Side-chain changes in a minibinder against a Pseudomonas TrwC relaxase domain-containing protein

Target sequence: MFNVTSIKGSNQYAAAGYYTAADDYYAKESPGEWQGIGAELLGLDGPIDQKELAKLFDGKLPNGELMPKPVNKETGQIVNRRMGLDLTFSAPKSVSMQALIAGDKDVVAAHDRAVTKAMEHVEKLAQTRRKEHGKSMLERTGNLIIGKFRHELSRAKDPQLHTHAVVVTACI

Starting binder: RRRRRRRRRRRRRRALKALREALIVLSKAIQVLRAMVTNPEMHDFFDNDGFEENAAERLEAVRAYYREVERIYDAVARA

The two are predicted to dock like this:
């Protein structure tokens, strides 16, 4: 199963905590992993910290720059309704059982690689932007900042291998 | 002769595993590309010229490759 969810709200720290909270009941969990040319250029590496993700949700880059907030072109109002986009990749039940109950690390690695490759398609399409109508003070390259969080439990607490691929936005 | 059969079975098993992993990779790519074509939140978030059209073109290419890998998998599995 695959789901797309906009990350909304006003509490950047709580929103970040949802993704960074550990739930590794069955397998040793990666503490989050960065992906994307945007993350690479900003020097984001290693575990994904709740405070750092919250700063990104608030539009604060590690280099000290602020991402511009999108505005409604008709009203001029700041449209600060979305911290990012959550692309959730869930393994089928049989795959989740093999990965988490049987402890098959090769299956977990295949899942992780599949998410990585899928998100490479997303970034490549984002990079095909045309700037013909938008002369922004900040250039939009399509270089994404992606945080990936692998979790092991559904909301019902059943075994479910899934990864949230979170694309951070204030301006892409 | 028995060693040769065991080597063939091991090579076949490795090939099927690699092909299955490729199908998983391509399946997740298809899932996200389909959403890029059809999902308004994806369109709104990425907001660029030709995004839907470029995503649809890539989706078709990935689907064609998935079908090719699937045919190879089936042929190897029957061998």
């Amino acid at each position: 199963m695959f789901n797309v969810t906009s990350i909304k709200g006003s509490n950047q720290y709580a929103a970040a905590g949802y993704y960074t909270a550990a739930d590794d009941y069955y397998a040793k969990e990666s503490p989050g992993e960065w992906q994307g040319i945007g993350a690479e250029l900003l020097g984001l590496d290693g575990p994904i910290d709740q405070k750092e993700l919250a700063k990104l949700f608030d539009g604060k880059l590690p280099n000290g720059e602020l991402m511009p907030k999108p505005v409604n072109k008709e009203t001029g109002q700041i449209v600060n309704r979305r911290m990012g986009l959550d692309l959730t990749f869930s393994a089928p039940k049989s795959v989740s059982m093999q990965a988490l109950i049987a402890g098959d690390k090769d299956v977990v690695a295949a899942h992780d690689r599949a998410v990585t490759k899928a998100m490479e398609h997303v970034e490549k399409l984002a990079q095909t932007r045309r700037k013909e109508h938008g002369k922004s003070m900040l250039e939009r390259t399509g270089n994404l900042i992606i945080g990936k969080f692998r979790h092991e439990l559904s909301r019902a607490k059943d075994p479910q291998l899934h990864t949230h691929a979170v694309v951070v936005t204030a301006c892409i | 002769r028995r060693r040769r059969r065991r080597r063939r079975r091991r090579r076949r098993r490795r090939a099927l595993k690699a092909l299955r992993e490729a199908l998983i990779v391509l399946s997740k790519a298809i899932q996200v590309l389909r959403a890029m074509v059809t999902n308004p939140e994806m369109h709104d978030f990425f907001d660029n010229d030709g995004f839907e059209e470029n995503a649809a073109e890539r989706l078709e290419a990935v689907r064609a490759y998935y079908r090719e890998v699937e045919r190879i998998y089936d042929a190897v599995a029957r061998a």

All structures and effects on binding here are computed, based on how a model judged the interface, and none was measured.

The first candidate, F46→Y/D47→H, gave a large predicted loss against the starting binder, which served as the reference. F46, on the binder's second helix, had rested against target V122, A126 and L144. Tyrosine kept A126 and L144 but lost V122, the binder shifted, and its R58 stopped hydrogen bonding to target H121. Loop position 47 had no lasting contact either way, so a hydroxyl in a greasy pocket is the likelier culprit.

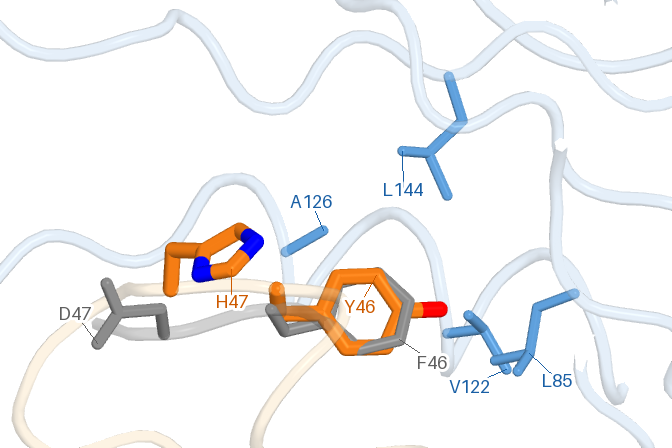
F46→Y/D47→H near target L85, V122, A126 and L144, with old side chains gray, new ones orange and target residues blue. Dashes in these pictures mark polar contacts in a single prediction; a bond that most other predictions lack is treated as absent in the text.

V32→Y/F46→Q also produced a large predicted loss, and the model could not place the binder reliably. V32, on the first helix, had nestled among target F2, F89, A118 and V122. Tyrosine was probably too bulky there, while glutamine put a polar group into the nonpolar site of F46.

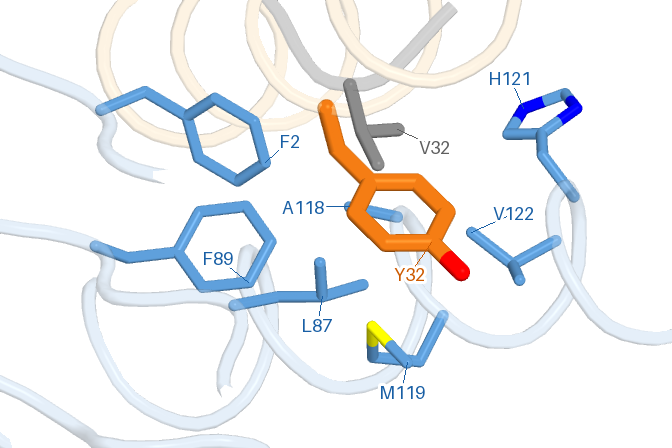
V32→Y overlaid on the reference pose, among target F2, F89, A118 and V122.

E41→D/R58→H came out as a predicted loss. Binder E41 had hydrogen bonded to target S6, including its backbone, and the shorter aspartate only grazed it. On the third helix, H58 kept the hydrogen bond to target H121 but lost arginine's packing against K124 and L125. Binder L33 also came away from H121. Both replacements seem to have lacked reach.

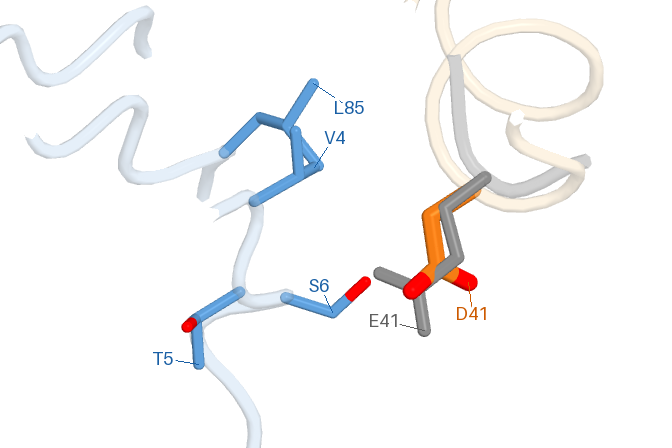
E41→D beside target V4, S6 and L85.

With L33→S/N39→I, the predicted loss was large and no dependable binding arrangement emerged. Binder L33 had leaned on target H121, a contact serine is poorly equipped to make. Loop residue N39 had only brushed target V4, so the old contacts say little about isoleucine's part.

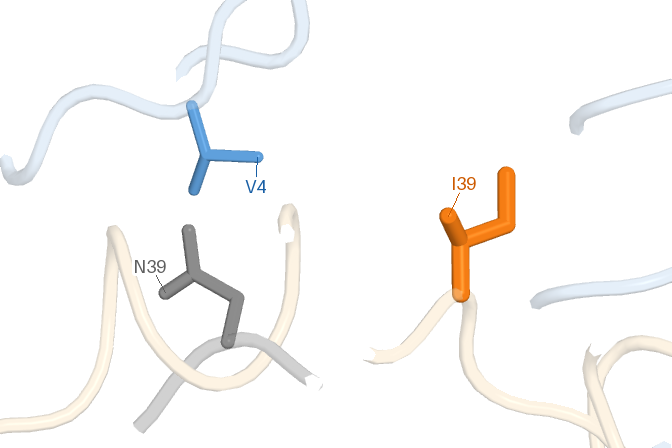
N39→I overlaid on the reference pose, next to target V4.

M36→Y/R58→K led to a predicted loss. The binder's flexible M36 had touched target V122 and L125, whereas the rigid tyrosine reached only L125. K58 kept the positive charge but not the hydrogen bond to target H121, suggesting that charge alone was insufficient. Binder L33 and F51 also lost their respective contacts with target H121 and L125.

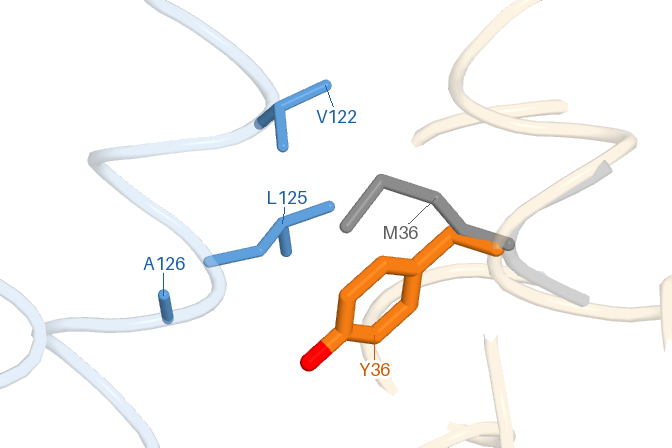
M36→Y near target V122, L125 and A126.

A large predicted loss followed E41→G/F45→P, with the binder's position left uncertain. Glycine removed the side chain that bonded to target S6, and proline removed a ring that had lain across target R82, G84, L85, V167 and T169. Both residues also tend to disrupt helices, so the binder's second helix may have suffered.

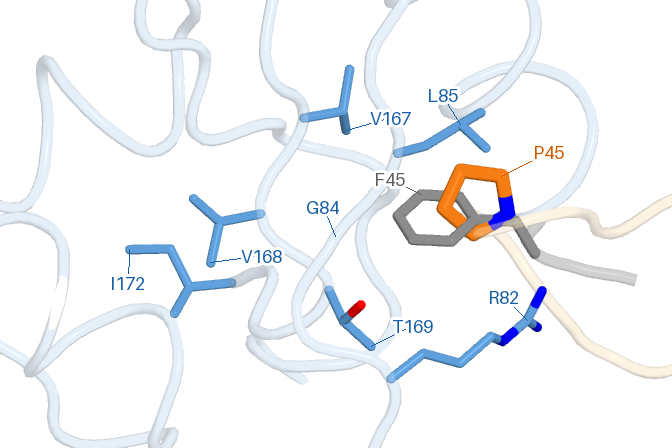
F45→P near target R82, G84, L85, V167 and T169.

I24→L/V32→A was a large predicted loss too. On the binder's first helix, I24 had skimmed target A114, and leucine settled against A110. Alanine at 32 held on to target F2 but gave up F89, A118 and V122, which probably left a hollow in the interface. Together with the tyrosine candidate, this suggested a narrow size preference at 32.

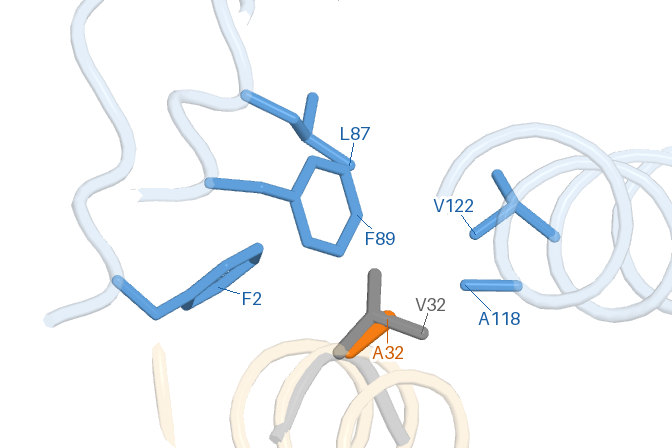
V32→A among target F2, F89, A118 and V122.

For F45→W/F51→M, the result was a large predicted loss. Tryptophan kept most of the neighbors of binder F45, trading target T169 for C171 and I172, and M51 touched target L125 as phenylalanine had. Elsewhere, binder V32 lost target F89 and binder R58 lost its hydrogen bond to H121. The bigger ring may have nudged the binder out of position.

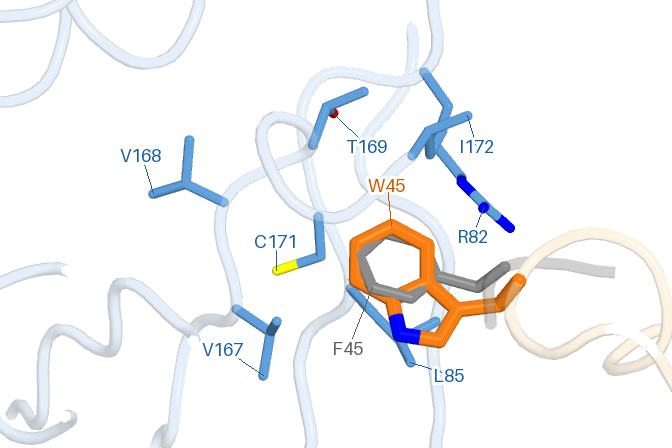
F45→W near target R82, L85, V167, C171 and I172.

F45→M/R58→K registered a predicted loss. Methionine covered much of the same patch as binder F45, missing target G84 but adding a backbone hydrogen bond to target R140. K58 made only glancing contact with target H121, and binder L33 again slipped off that residue. Lysine had now twice failed to reproduce arginine's hydrogen bond.

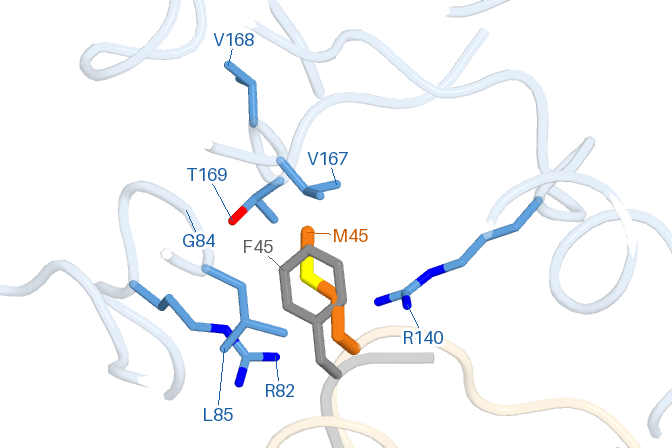
F45→M near target R82, L85, R140, V167 and T169.

A29→N/A55→L brought a large predicted loss and no trustworthy model of the complex. These alanines, on the binder's first and third helices, had lightly touched the target, A29 at A118 and H121, and A55 at L125. A light contact need not mean spare room, and the larger side chains may have crowded the target's helix.

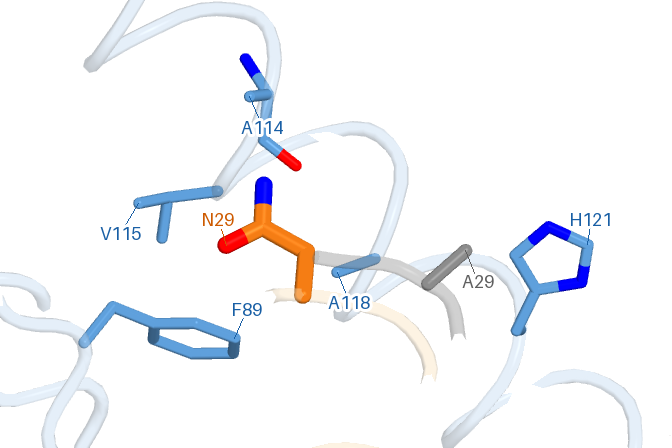
A29→N overlaid on the reference pose, near target A118 and H121.

K17→R/F46→E resulted in a large predicted loss, again without a settled pose. Binder K17 had formed a salt bridge with target D106, which arginine could in principle retain. Glutamate at 46 is the stronger suspect, since burying a charge against target V122, A126 and L144 should be costly.

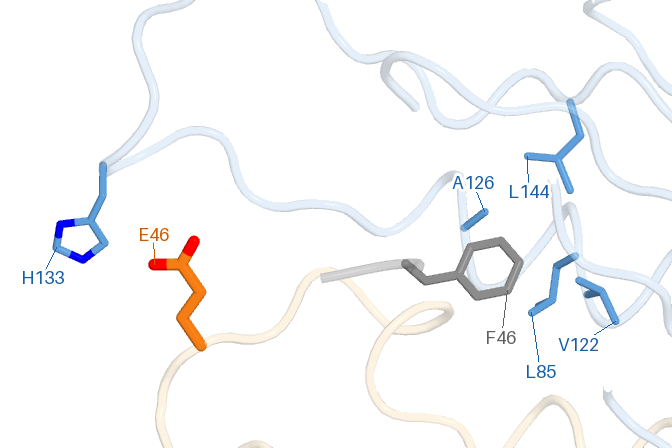
F46→E overlaid on the reference pose, near target V122, A126 and L144.

F45→M/F46→E likewise showed a large predicted loss and could not be placed with confidence. It removed both neighboring rings from the binder's second helix. M45 had appeared earlier in a candidate that still docked, so suspicion again fell on the charge at 46.

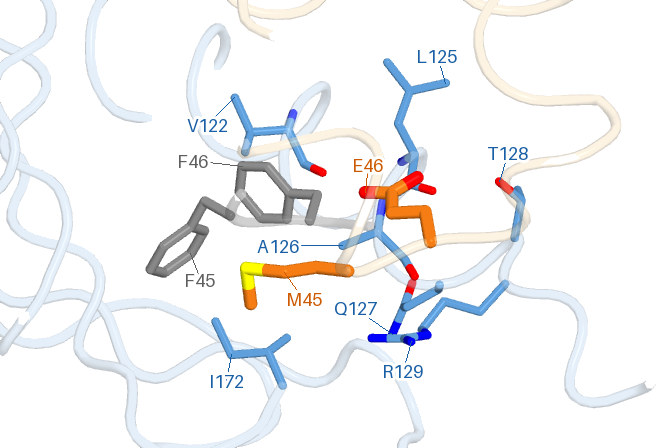
F45→M/F46→E overlaid on the reference pose, near target V122, L125, A126 and R129.

K17→R/I24→L delivered a predicted gain and became the reference. Leucine lay against both target A110 and A114, where isoleucine had only skimmed A114, and binder N48 gained a hydrogen bond to the backbone of target A126. R17 lost the salt bridge to target D106 and found no consistent partner. Leucine's better fit is a plausible explanation, though neither change was tested alone. Both had appeared in large predicted losses, which now pointed more firmly to their partners, F46→E and V32→A.

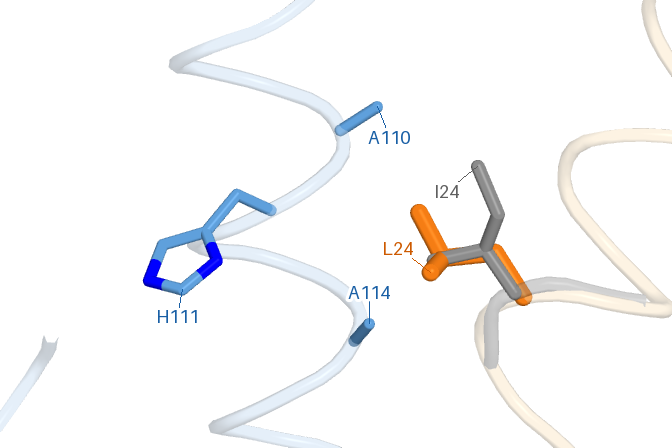
I24→L against target A110, H111 and A114.

Relative to this new reference, N39→H/D47→L was a large predicted loss. Binder N39 now rested on target V4, and histidine gave that up. L47 removed a like-charge encounter with target E132 and lay against R140, and binder F46 picked up target A170. However, binder E41 and N48 lost their backbone hydrogen bonds with target R82 and A126, respectively. Disturbing the loops around the second helix may have cost more than the new packing returned.

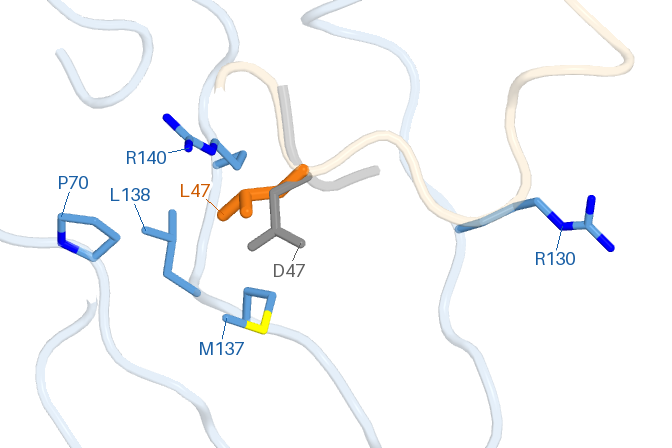
D47→L near target R130, M137, L138 and R140.

F45→Y/A55→M incurred a large predicted loss, with no reliable pose. It added a hydroxyl to the binder ring beside target V167 and T169, and a long side chain where A55 had just met target L125. As with leucine at 55, crowding is a possible cause.

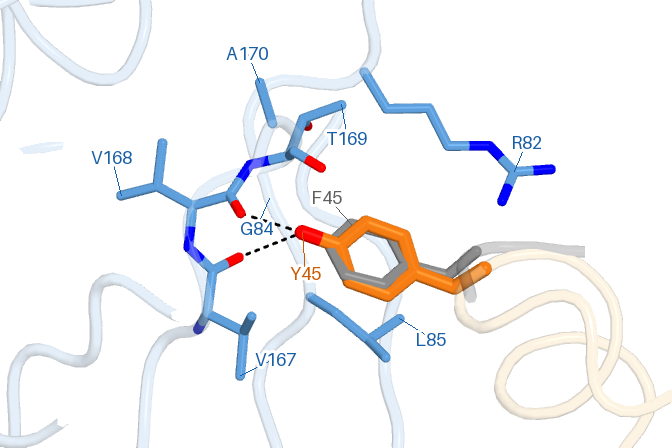
F45→Y near target R82, L85, V167 and T169.

E21→Q/F45→Y amounted to a predicted loss. On the binder's first helix, Q21 stayed against target A110 but turned the salt bridge with R113 into a hydrogen bond. Y45 kept phenylalanine's packing and added hydrogen bonds to the backbone of target V167 and T169, while binder K28 lost target V115. These contacts do not clearly explain the loss. Since Y45 could dock here, M55 probably contributed to the previous candidate's trouble.

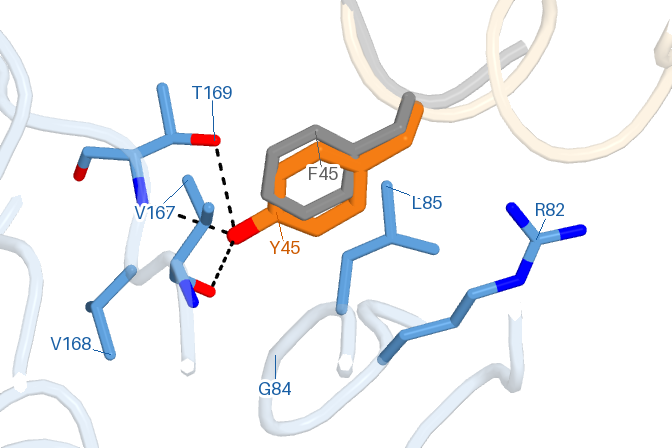
F45→Y with target G84, L85, V167 and T169.

The outcome of K28→Y/D49→P was a predicted loss. Binder K28 had lain along target F89, A114 and V115. Tyrosine kept those, added H111, and hydrogen bonded to H111 and the backbone of A91, while binder R20 gained a salt bridge with target D104. In the binder's loop, P49 pressed against target R129 and H133, where aspartate had only brushed R129 through K131. Binder N48 lost its bond to target A126, and R58 came off target K124. Proline may have distorted the loop enough to outweigh the new contacts.

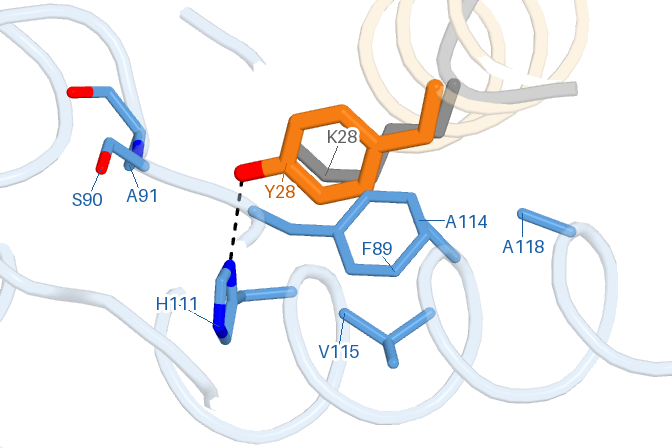
K28→Y near target F89, A91, H111, A114 and V115.

E21→A/K28→Y yielded a predicted gain and replaced the reference. Y28 made the same contacts as in the previous candidate, its ring on nonpolar surface and its hydroxyl within reach of polar partners. Binder L24 gained target H111, and binder Q31 gained a hydrogen bond to the backbone of target F2. A21 hardly met target A110 and gave up the salt bridge to R113, which was evidently dispensable in this combination. Tyrosine probably drove the gain, although alanine's liking for helices may have helped.

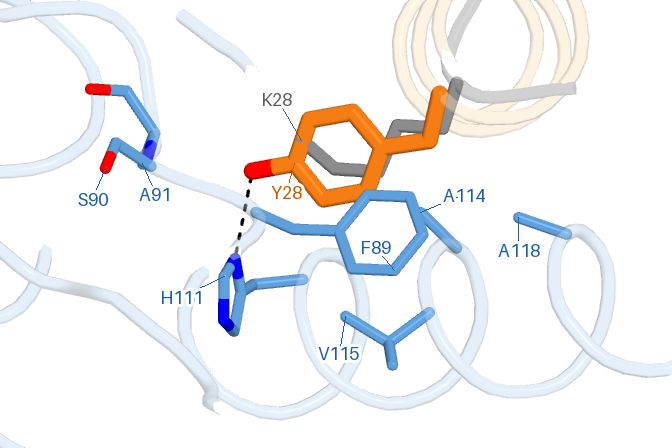
K28→Y among target F89, A91, H111, A114 and V115.

That candidate was the best overall. It carried K17→R/E21→A/I24→L/K28→Y, with a confidently modelled interface and a large predicted gain over the starting binder. In this model, binder R17 did form salt bridges, with target D104 and D106.

Final binder: RRRRRRRRRRRRRRALRALRAALLVLSYAIQVLRAMVTNPEMHDFFDNDGFEENAAERLEAVRAYYREVERIYDAVARA

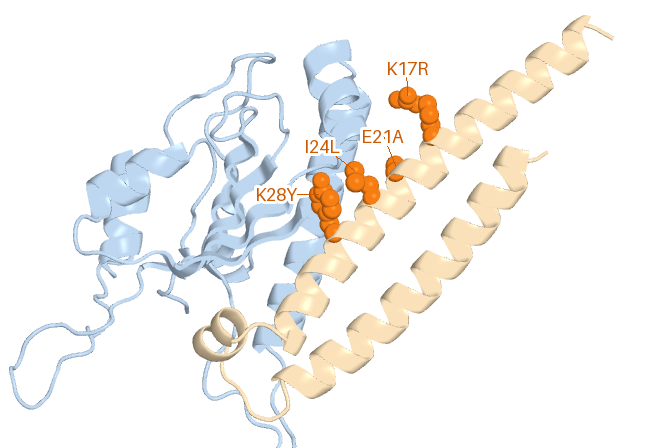
The whole final complex, with the target pale blue, the binder pale orange and side chains that differ from the start as orange spheres.

For this target, the predictions favor a closely fitted, mostly nonpolar face on the binder's first helix. That means leucine at 24 against target A110, H111 and A114, tyrosine at 28 to both pack and hydrogen bond near F89, A91 and H111, and valine at 32 among F2, F89, A118 and V122. Binder L33 and M36 extend this face over target H121, V122 and L125.

On the second helix, they favor phenylalanine at both 45 and 46, the former over target L85, V167 and T169 and the latter against V122, A126 and L144. On the third, arginine at 58 offers both packing and a hydrogen bond to target H121. A positive residue at binder position 17 suits target D104 and D106, while the salt bridge from position 21 appears optional.

The predictions disfavor polar or charged groups at 46, a much larger or smaller residue at 32, added bulk at 29 or 55, and proline or other changes in and around the second helix. Changes always came in pairs, so each preference is an inference, and it is firmest at 45, 46 and 58, where several replacements all accompanied predicted losses.